# Minibinder variants against an archaeal cyclic nucleotide-binding domain-containing protein

Target, a cyclic nucleotide-binding domain-containing protein from Archaea: MYKVYSLKKEKRKTLDTLLADDIVGRQTIIYKDSENYGGTGEDLYVLIEGSAEIFSRIAEMKLEGLVEIKTPEVIYKQIKAEEDKAEGGMGFMFGQ

Starting minibinder: SEEVIRKLRFLLGSIEEAAEEKRRTGSFSQRRLELHFRYFLQAAVEVREAGSREAREILRRIYYILEEYLLDTERFREQRELLREEIRRQ

Structure prediction before any mutation:
Amino acid sequence: MYKVYSLKKEKRKTLDTLLADDIVGRQTIIYKDSENYGGTGEDLYVLIEGSAEIFSRIAEMKLEGLVEIKTPEVIYKQIKAEEDKAEGGMGFMFGQ
Amino acid sequence: SEEVIRKLRFLLGSIEEAAEEKRRTGSFSQRRLELHFRYFLQAAVEVREAGSREAREILRRIYYILEEYLLDTERFREQRELLREEIRRQ
Repeated sequence: MYKVYSLKKEKRKTLDTLLADDIVGRQTIIYKDSENYGGTGEDLYVLIEGSAEIFSRIAEMKLEGLVEIKTPEVIYKQIKAEEDKAEGGMGFMFGQ
Repeated sequence: SEEVIRKLRFLLGSIEEAAEEKRRTGSFSQRRLELHFRYFLQAAVEVREAGSREAREILRRIYYILEEYLLDTERFREQRELLREEIRRQ
């Protein structure tokens, strides 16, 4: 299960709180400049992969400025494609 | 040994790009970092076994970027300790 959030770059403390959480911070977390994924560049897109319980915990933290993107599919596919490409290129170079 | 140097230069380029993106835009990928860490450890073995002076210099540059720029939080303390142990073996 995954979600993509938007977070204004000036709200770095919100991101730091999320990353420092003992449970959420252990999940797969990728955050990217929104400019490269169809956004304005004023915010980060924060991709988190985890169980439903992880997302319930994030909601309970009530972090200011962390906004769920309701239609994340295009952003998700773009981020995953870039990550898969990097992994494939490294595997090719190292004979994997 | 040319093969080892080609691998190291490719890894260095990938890591430099990730570090620059983090510095410029605040972007980060844990998946990408884990990939870099895994291939650093693999490359370090190859450098120890057959590495030239040039290969060791590139490996040390990769280590510096990983430790100083990409593994820069308490979150990655275990990875930093493993890197430090590996570079001491060089």

All structures and outcomes here are computational predictions of the binding interface, not measurements.

## Arginine 75 to methionine

Predicted summary for arginine 75 to methionine: a large setback from the starting design. In a binder loop, Arg75 rests against target Leu19 and hydrogen-bonds to the backbone of target Gly25. Methionine keeps the Leu19 contact but has no side-chain donor, which probably explains the loss. The starting design remains the template, the best design so far and the base for each mutation.

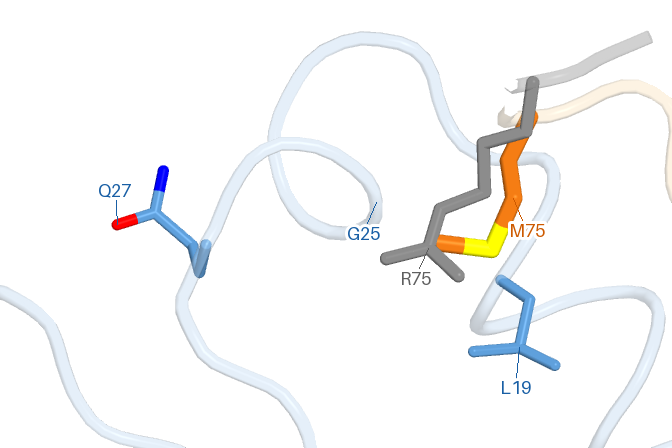
Arginine 75 to methionine, with the old side chain gray, the new one orange, and target Leu19, Gly25 and Gln27 blue. Here and below, any dashes link polar atoms that lie close in one sampled model; only those that persist from model to model count as bonds in the text.

## Phenylalanine 10 to tyrosine

Under phenylalanine 10 to tyrosine, predicted binding to the target is better. Either ring, on the binder's first helix, lies against target Gly89, Met90 and Met93. Elsewhere, binder Arg32 adds contacts with target Glu83, and binder Leu35 reaches target Ala86. The gain may come from closer seating along this target helix, as the hydroxyl has no evident partner. Tyr10 joins the template.

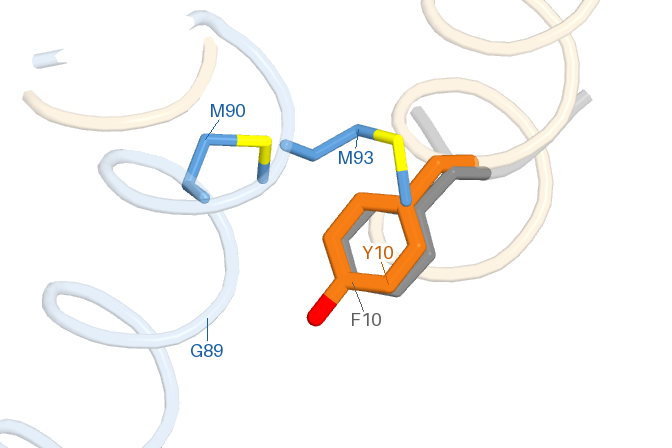
Phenylalanine 10 to tyrosine, with target Gly89, Met90 and Met93.

## Arginine 32 to isoleucine

Change: arginine 32 to isoleucine. Predicted effect on the binder's hold: much looser. On the binder's second helix, Arg32 touches target Ala86 and engages target Glu83 through packing, a salt bridge and a backbone hydrogen bond. Isoleucine retains only the Glu83 packing, and binder Arg38 loses its salt bridge to target Glu87. A short, nonpolar side chain seems ill suited to this acidic surface.

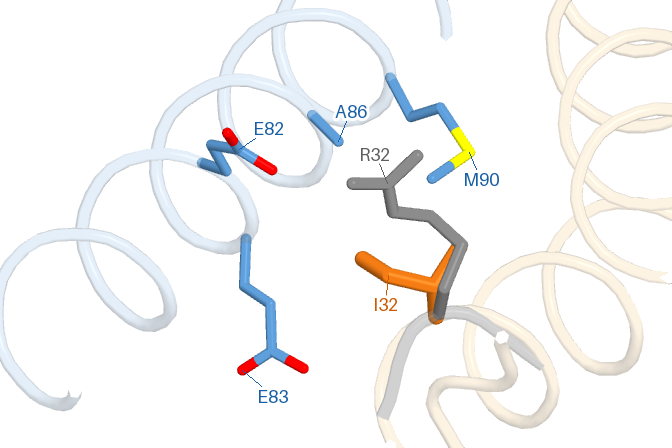
Arginine 32 to isoleucine, with target Glu82, Glu83, Ala86 and Met90.

## Arginine 31 to lysine

Predicted annotation for arginine 31 to lysine: about affinity-neutral. Arg31, on the second helix, touches target Glu83 and forms salt bridges with target Asp84 and Glu87. Lysine loses all of these and stays near the like-charged target Lys80. The bridges may contribute little, or a new hydrogen bond from binder Arg32 to the backbone of target Glu82 may compensate. The template keeps Arg31.

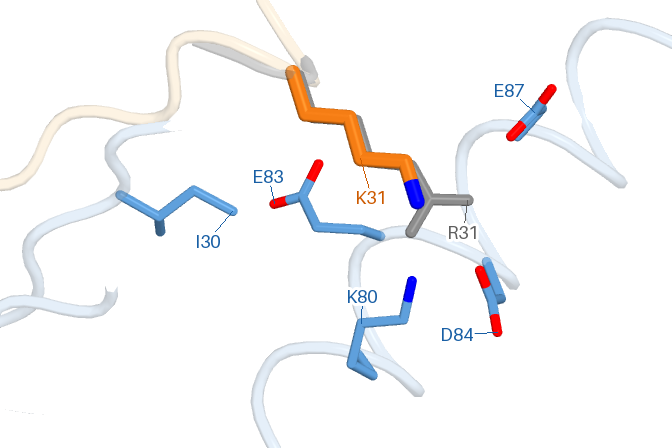
Arginine 31 to lysine, with target Ile30, Lys80, Glu83, Asp84 and Glu87.

## Arginine 32 to tyrosine

For arginine 32 to tyrosine, the predicted summary is a roughly neutral change. Tyrosine gives up the salt bridge to target Glu83, but still lies against Glu83 and Ala86 and hydrogen-bonds to the target backbone at Glu82. Binder Arg31 now pairs with Glu83. Reach and a polar tip may therefore matter more here than charge. Arg32 stays.

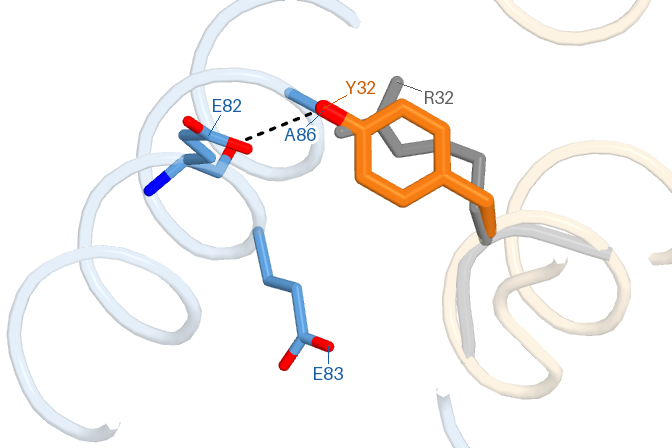
Arginine 32 to tyrosine, with target Glu82, Glu83 and Ala86.

## Lysine 7 to isoleucine

Under lysine 7 to isoleucine, binding is expected to be far worse. Lys7, on the first helix, leans on target Phe94. Isoleucine touches both Phe94 and Met93, but binder Leu11 loses Phe94 and binder Arg38 loses its salt bridge to target Glu87. The branched side chain may shift the helices out of their favored fit.

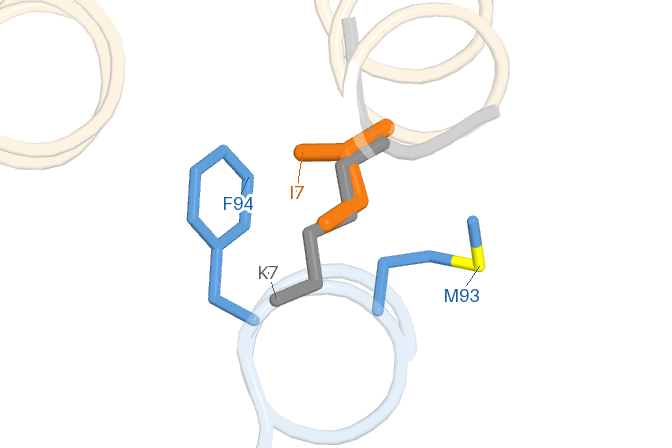
Lysine 7 to isoleucine, with target Met93 and Phe94.

## Serine 29 to glycine

Changing serine 29 to glycine leaves the modelled hold much looser. Ser29, in the loop before the second helix, touches target Ile30 and hydrogen-bonds to target Glu83. Glycine only grazes Ile30 and has no hydroxyl. Binder Gln30 also loses its backbone pairing with target Ile29, and binder Arg32 its salt bridge, suggesting that serine organizes its neighbors.

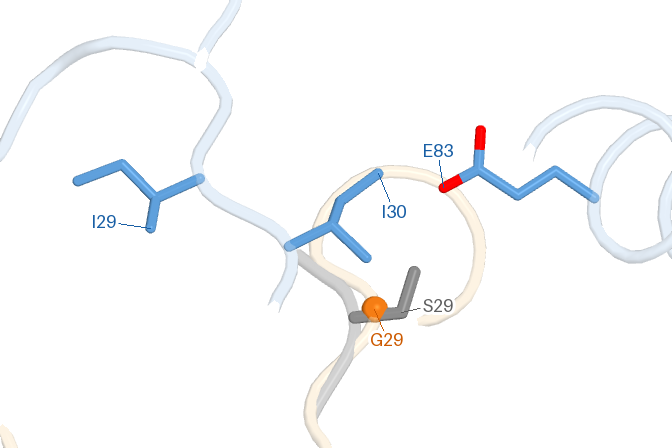
Serine 29 to glycine, with target Ile29, Ile30 and Glu83.

## Phenylalanine 28 to arginine

Predicted annotation for phenylalanine 28 to arginine: strongly affinity-reducing. Both residues pair their backbone with target Tyr31 and rest against it, joining the binder loop to a target strand. Binder Arg31, Arg32 and Leu35 each lose a contact with the target helix. A flexible, charged side chain probably seats this loop less well than a nonpolar ring.

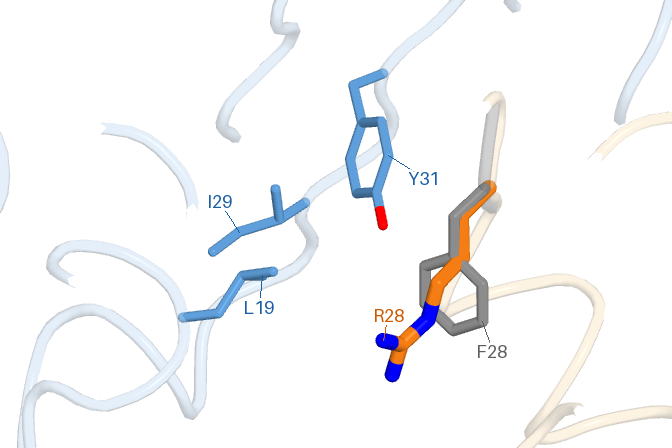
Phenylalanine 28 to arginine, with target Leu19, Ile29 and Tyr31.

## Glutamine 42 to lysine

Predicted summary for glutamine 42 to lysine: an improvement. Gln42, on the second helix, touches target Phe94 and hydrogen-bonds to target Gln96, whereas lysine only brushes Gln96. Binder Leu11 also loses target Phe94, and binder Arg75 loses target Leu19. These contacts do not explain the gain. The template now carries Tyr10 and Lys42.

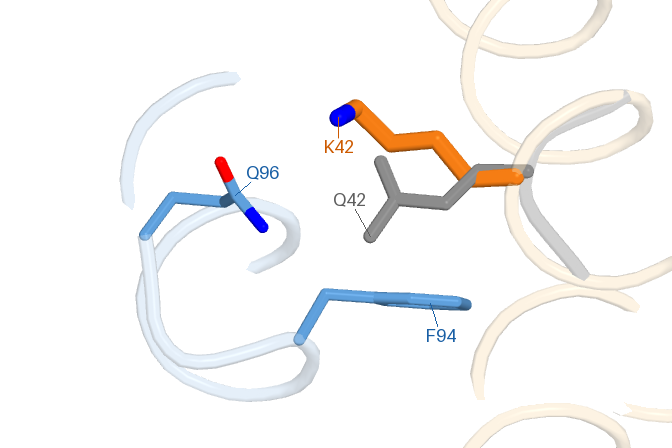
Glutamine 42 to lysine, with target Phe94 and Gln96.

## Leucine 35 to valine

Under leucine 35 to valine, computed binding is far worse. From the second helix, Leu35 spans target Ala86, Glu87 and Met90. The shorter valine misses Ala86, and binder Arg32 loses its hold on target Glu83 and Ala86. Leucine's extra reach appears to keep the two helices properly nested.

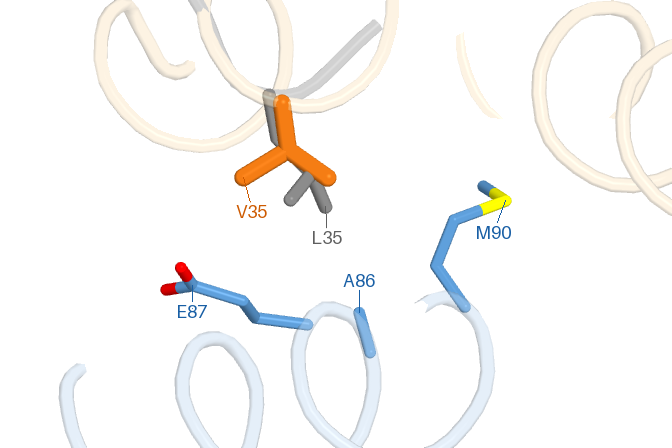
Leucine 35 to valine, with target Ala86, Glu87 and Met90.

## Arginine 32 to leucine

Change: arginine 32 to leucine. Expected effect on the hold: much looser. Leucine loses the packing and salt bridge with target Glu83 and scarcely reaches target Ala86. Binder Arg31 picks up a bridge to Glu83, as it does beside isoleucine or tyrosine, so that bridge alone is evidently not enough. The position again seems to need length and a polar end.

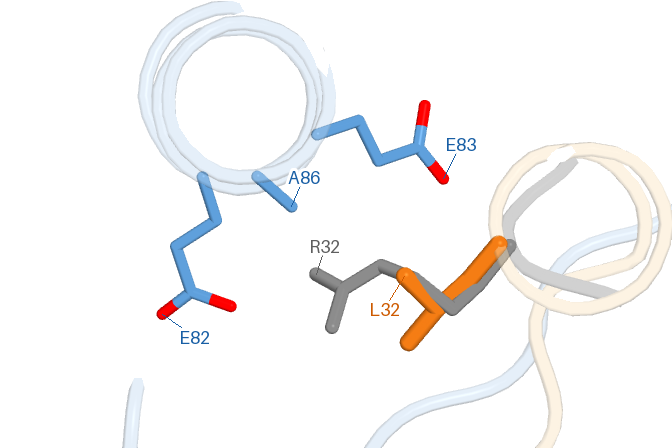
Arginine 32 to leucine, with target Glu82, Glu83 and Ala86.

## Phenylalanine 28 to tyrosine

The predicted annotation for phenylalanine 28 to tyrosine is affinity-reducing. Backbone pairing and packing with target Tyr31 both persist, so the contacts leave the decline unexplained. Since arginine also fares poorly in this loop position, the site may disfavor polar groups.

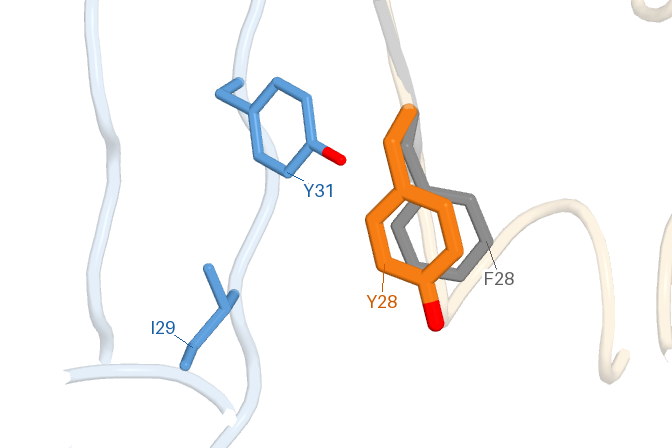
Phenylalanine 28 to tyrosine, with target Ile29 and Tyr31.

## Serine 27 to tyrosine

In summary, serine 27 to tyrosine is a large predicted setback. Loop residue Ser27 touches target Lys32 and hydrogen-bonds to the backbone of target Asp33. Tyrosine instead reaches target Arg12, Leu15, Tyr31 and Leu44. Binder Phe28 loses its backbone pairing and packing with target Tyr31, and binder Ser29 loses target Ile30. The bulky ring probably pries the loop from the strand.

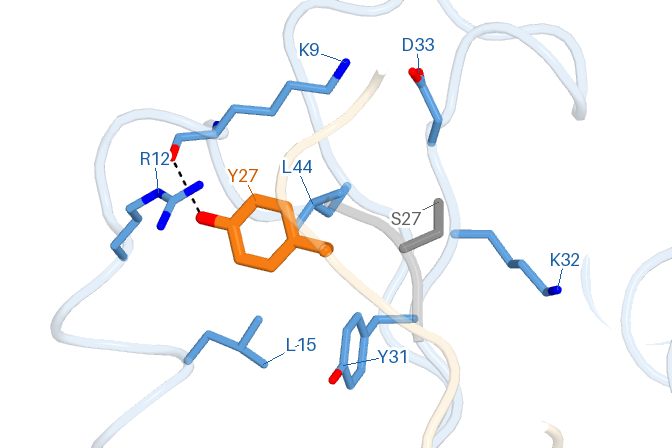
Serine 27 to tyrosine, with target residues including Arg12, Leu15, Tyr31, Lys32, Asp33 and Leu44.

## Glutamine 30 to threonine

Under glutamine 30 to threonine, predicted binding is essentially unaffected. At the start of the second helix, Gln30 pairs its backbone with target Ile29. Threonine preserves this, adding packing and a side-chain hydrogen bond to the same residue's backbone. The shared main-chain interaction may be what matters. Gln30 stays.

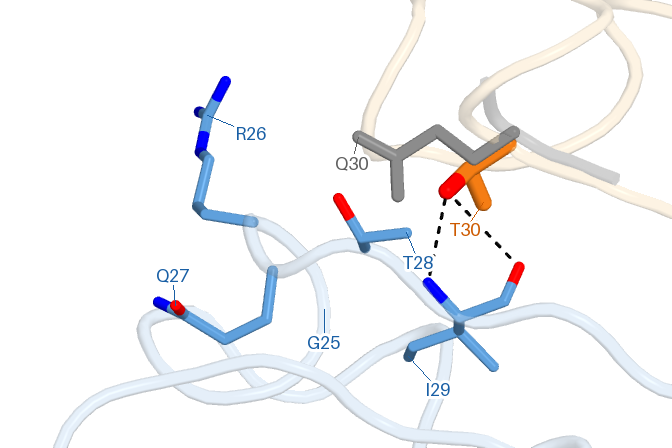
Glutamine 30 to threonine, with target Gly25 through Ile29.

## Lysine 7 to arginine

Change: lysine 7 to arginine. Modelled effect on the hold: neither clearly tighter nor looser. Arginine keeps the contact with target Phe94, and adds packing on target Met93 and a hydrogen bond to its backbone. Its long, flexible stem and positive tip resemble lysine's, which likely explains the tolerance. The template keeps Lys7.

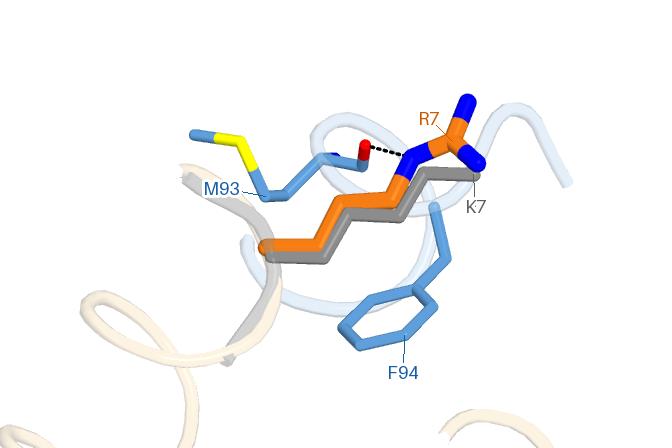
Lysine 7 to arginine, with target Met93 and Phe94.

## Lysine 7 to tyrosine

Predicted annotation for lysine 7 to tyrosine: strongly affinity-reducing. The variant cannot be placed on the target with confidence, so what replaces lysine's contact with target Phe94 is unknown. A rigid, uncharged ring may be a poor fit here, but that explanation is tentative.

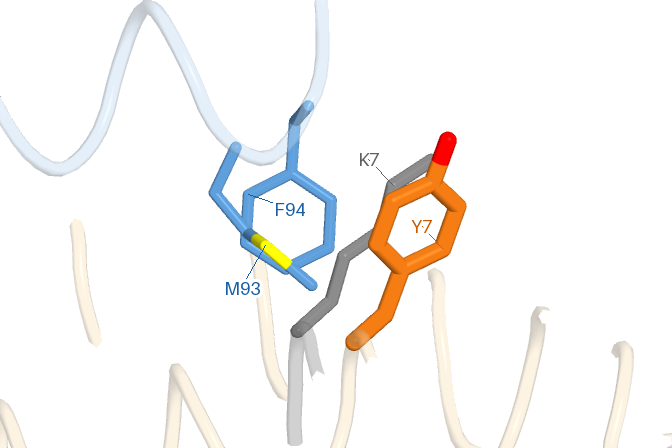
Lysine 7 to tyrosine, with target Met93 and Phe94.

## Glutamate 46 to methionine

Predicted summary for glutamate 46 to methionine: a roughly neutral change. Glu46, on the second helix, only skims target Phe94. Methionine settles against that ring, while binder Lys7 gains target Met93 and binder Leu11 regains Phe94. Extra nonpolar contact at this edge apparently adds little, and Glu46 stays.

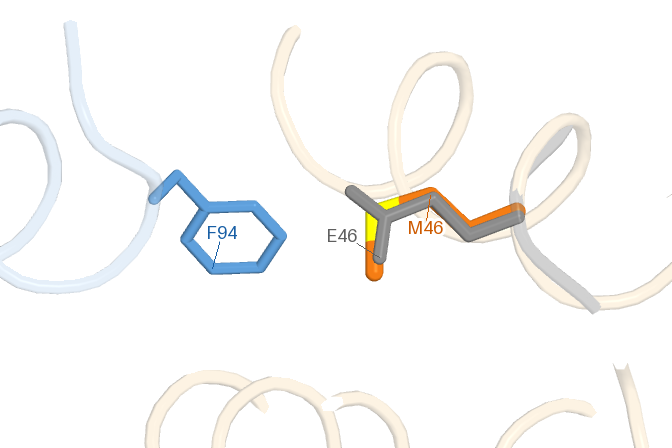
Glutamate 46 to methionine, with target Phe94.

## Glutamate 21 to tryptophan

Under glutamate 21 to tryptophan, binding is predicted to be worse. Glu21, on the first helix, forms a salt bridge with target Lys32. Tryptophan trades it for contact with target Asn36. A large neutral ring on a polar residue seems a poor replacement for the charge pair.

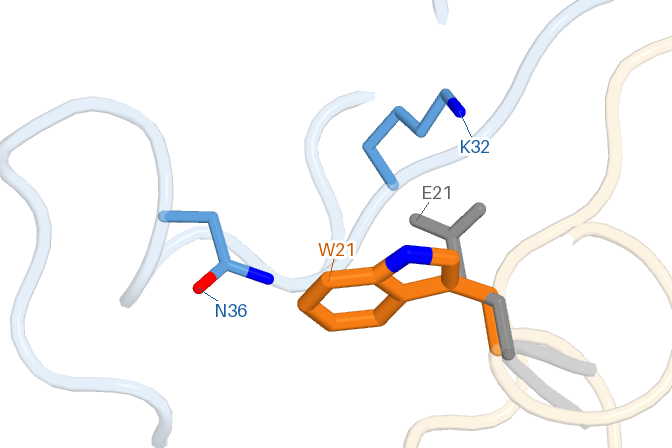
Glutamate 21 to tryptophan, with target Lys32 and Asn36.

## Lysine 7 to leucine

With lysine 7 changed to leucine, the computed hold is much looser. Like isoleucine, leucine adds target Met93 to the Phe94 contact. Binder Arg32 stops packing against target Glu83 and comes near the like-charged target Lys32. Across its variants, position 7 appears to favor a long, positive side chain despite its nonpolar partners.

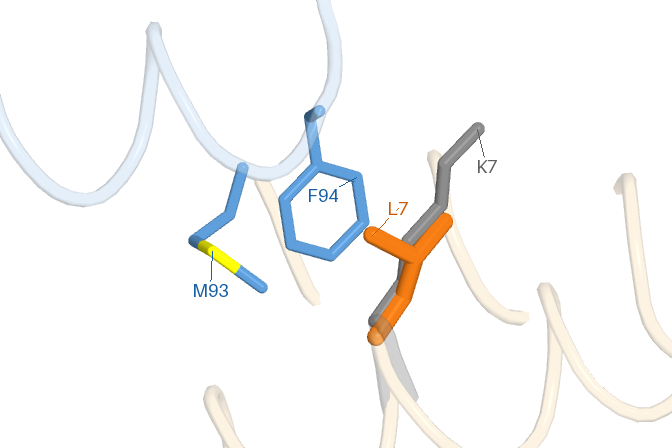
Lysine 7 to leucine, with target Met93 and Phe94.

## The resulting design and what the target favors

The best design carries phenylalanine 10 to tyrosine and glutamine 42 to lysine. Its modelled interface is confident, and it is predicted to bind far better than the start.

Final minibinder: SEEVIRKLRYLLGSIEEAAEEKRRTGSFSQRRLELHFRYFLKAAVEVREAGSREAREILRRIYYILEEYLLDTERFREQRELLREEIRRQ

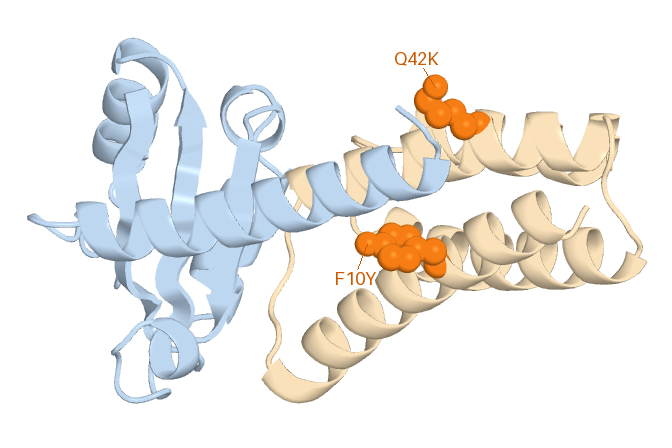
The final complex, with the target pale blue, the binder pale orange and the side chains that differ from the start as orange spheres.

Along the target strand from Ile29 to Asp33, the predictions favor a closely fitted binder loop: small, hydrogen-bonding Ser27 and Ser29, nonpolar Phe28, and backbone pairing at positions 28 and 30. On either side, they favor binder Glu21 opposite target Lys32 and binder Arg75 donating to the backbone of target Gly25.

Along the target helix from Glu83 to Phe94, they favor tyrosine at binder position 10, leucine's reach at 35, a long side chain with a polar tip at 32, and lysine or arginine at 7. Binder Leu11, Arg38, Tyr39 and Ala43 also contact this helix but are not varied. Lysine is preferred to glutamine at 42 for unclear reasons, while positions 30, 31 and 46 each tolerate the substitution tried.

The predictions argue against branched nonpolar residues at 7 or 32, rings at 7, 21 or 27, polar groups at 28, shortening 29 or 35, and removing the donor at 75. Added contacts alone do not make a variant better here, especially when they displace the ones around them.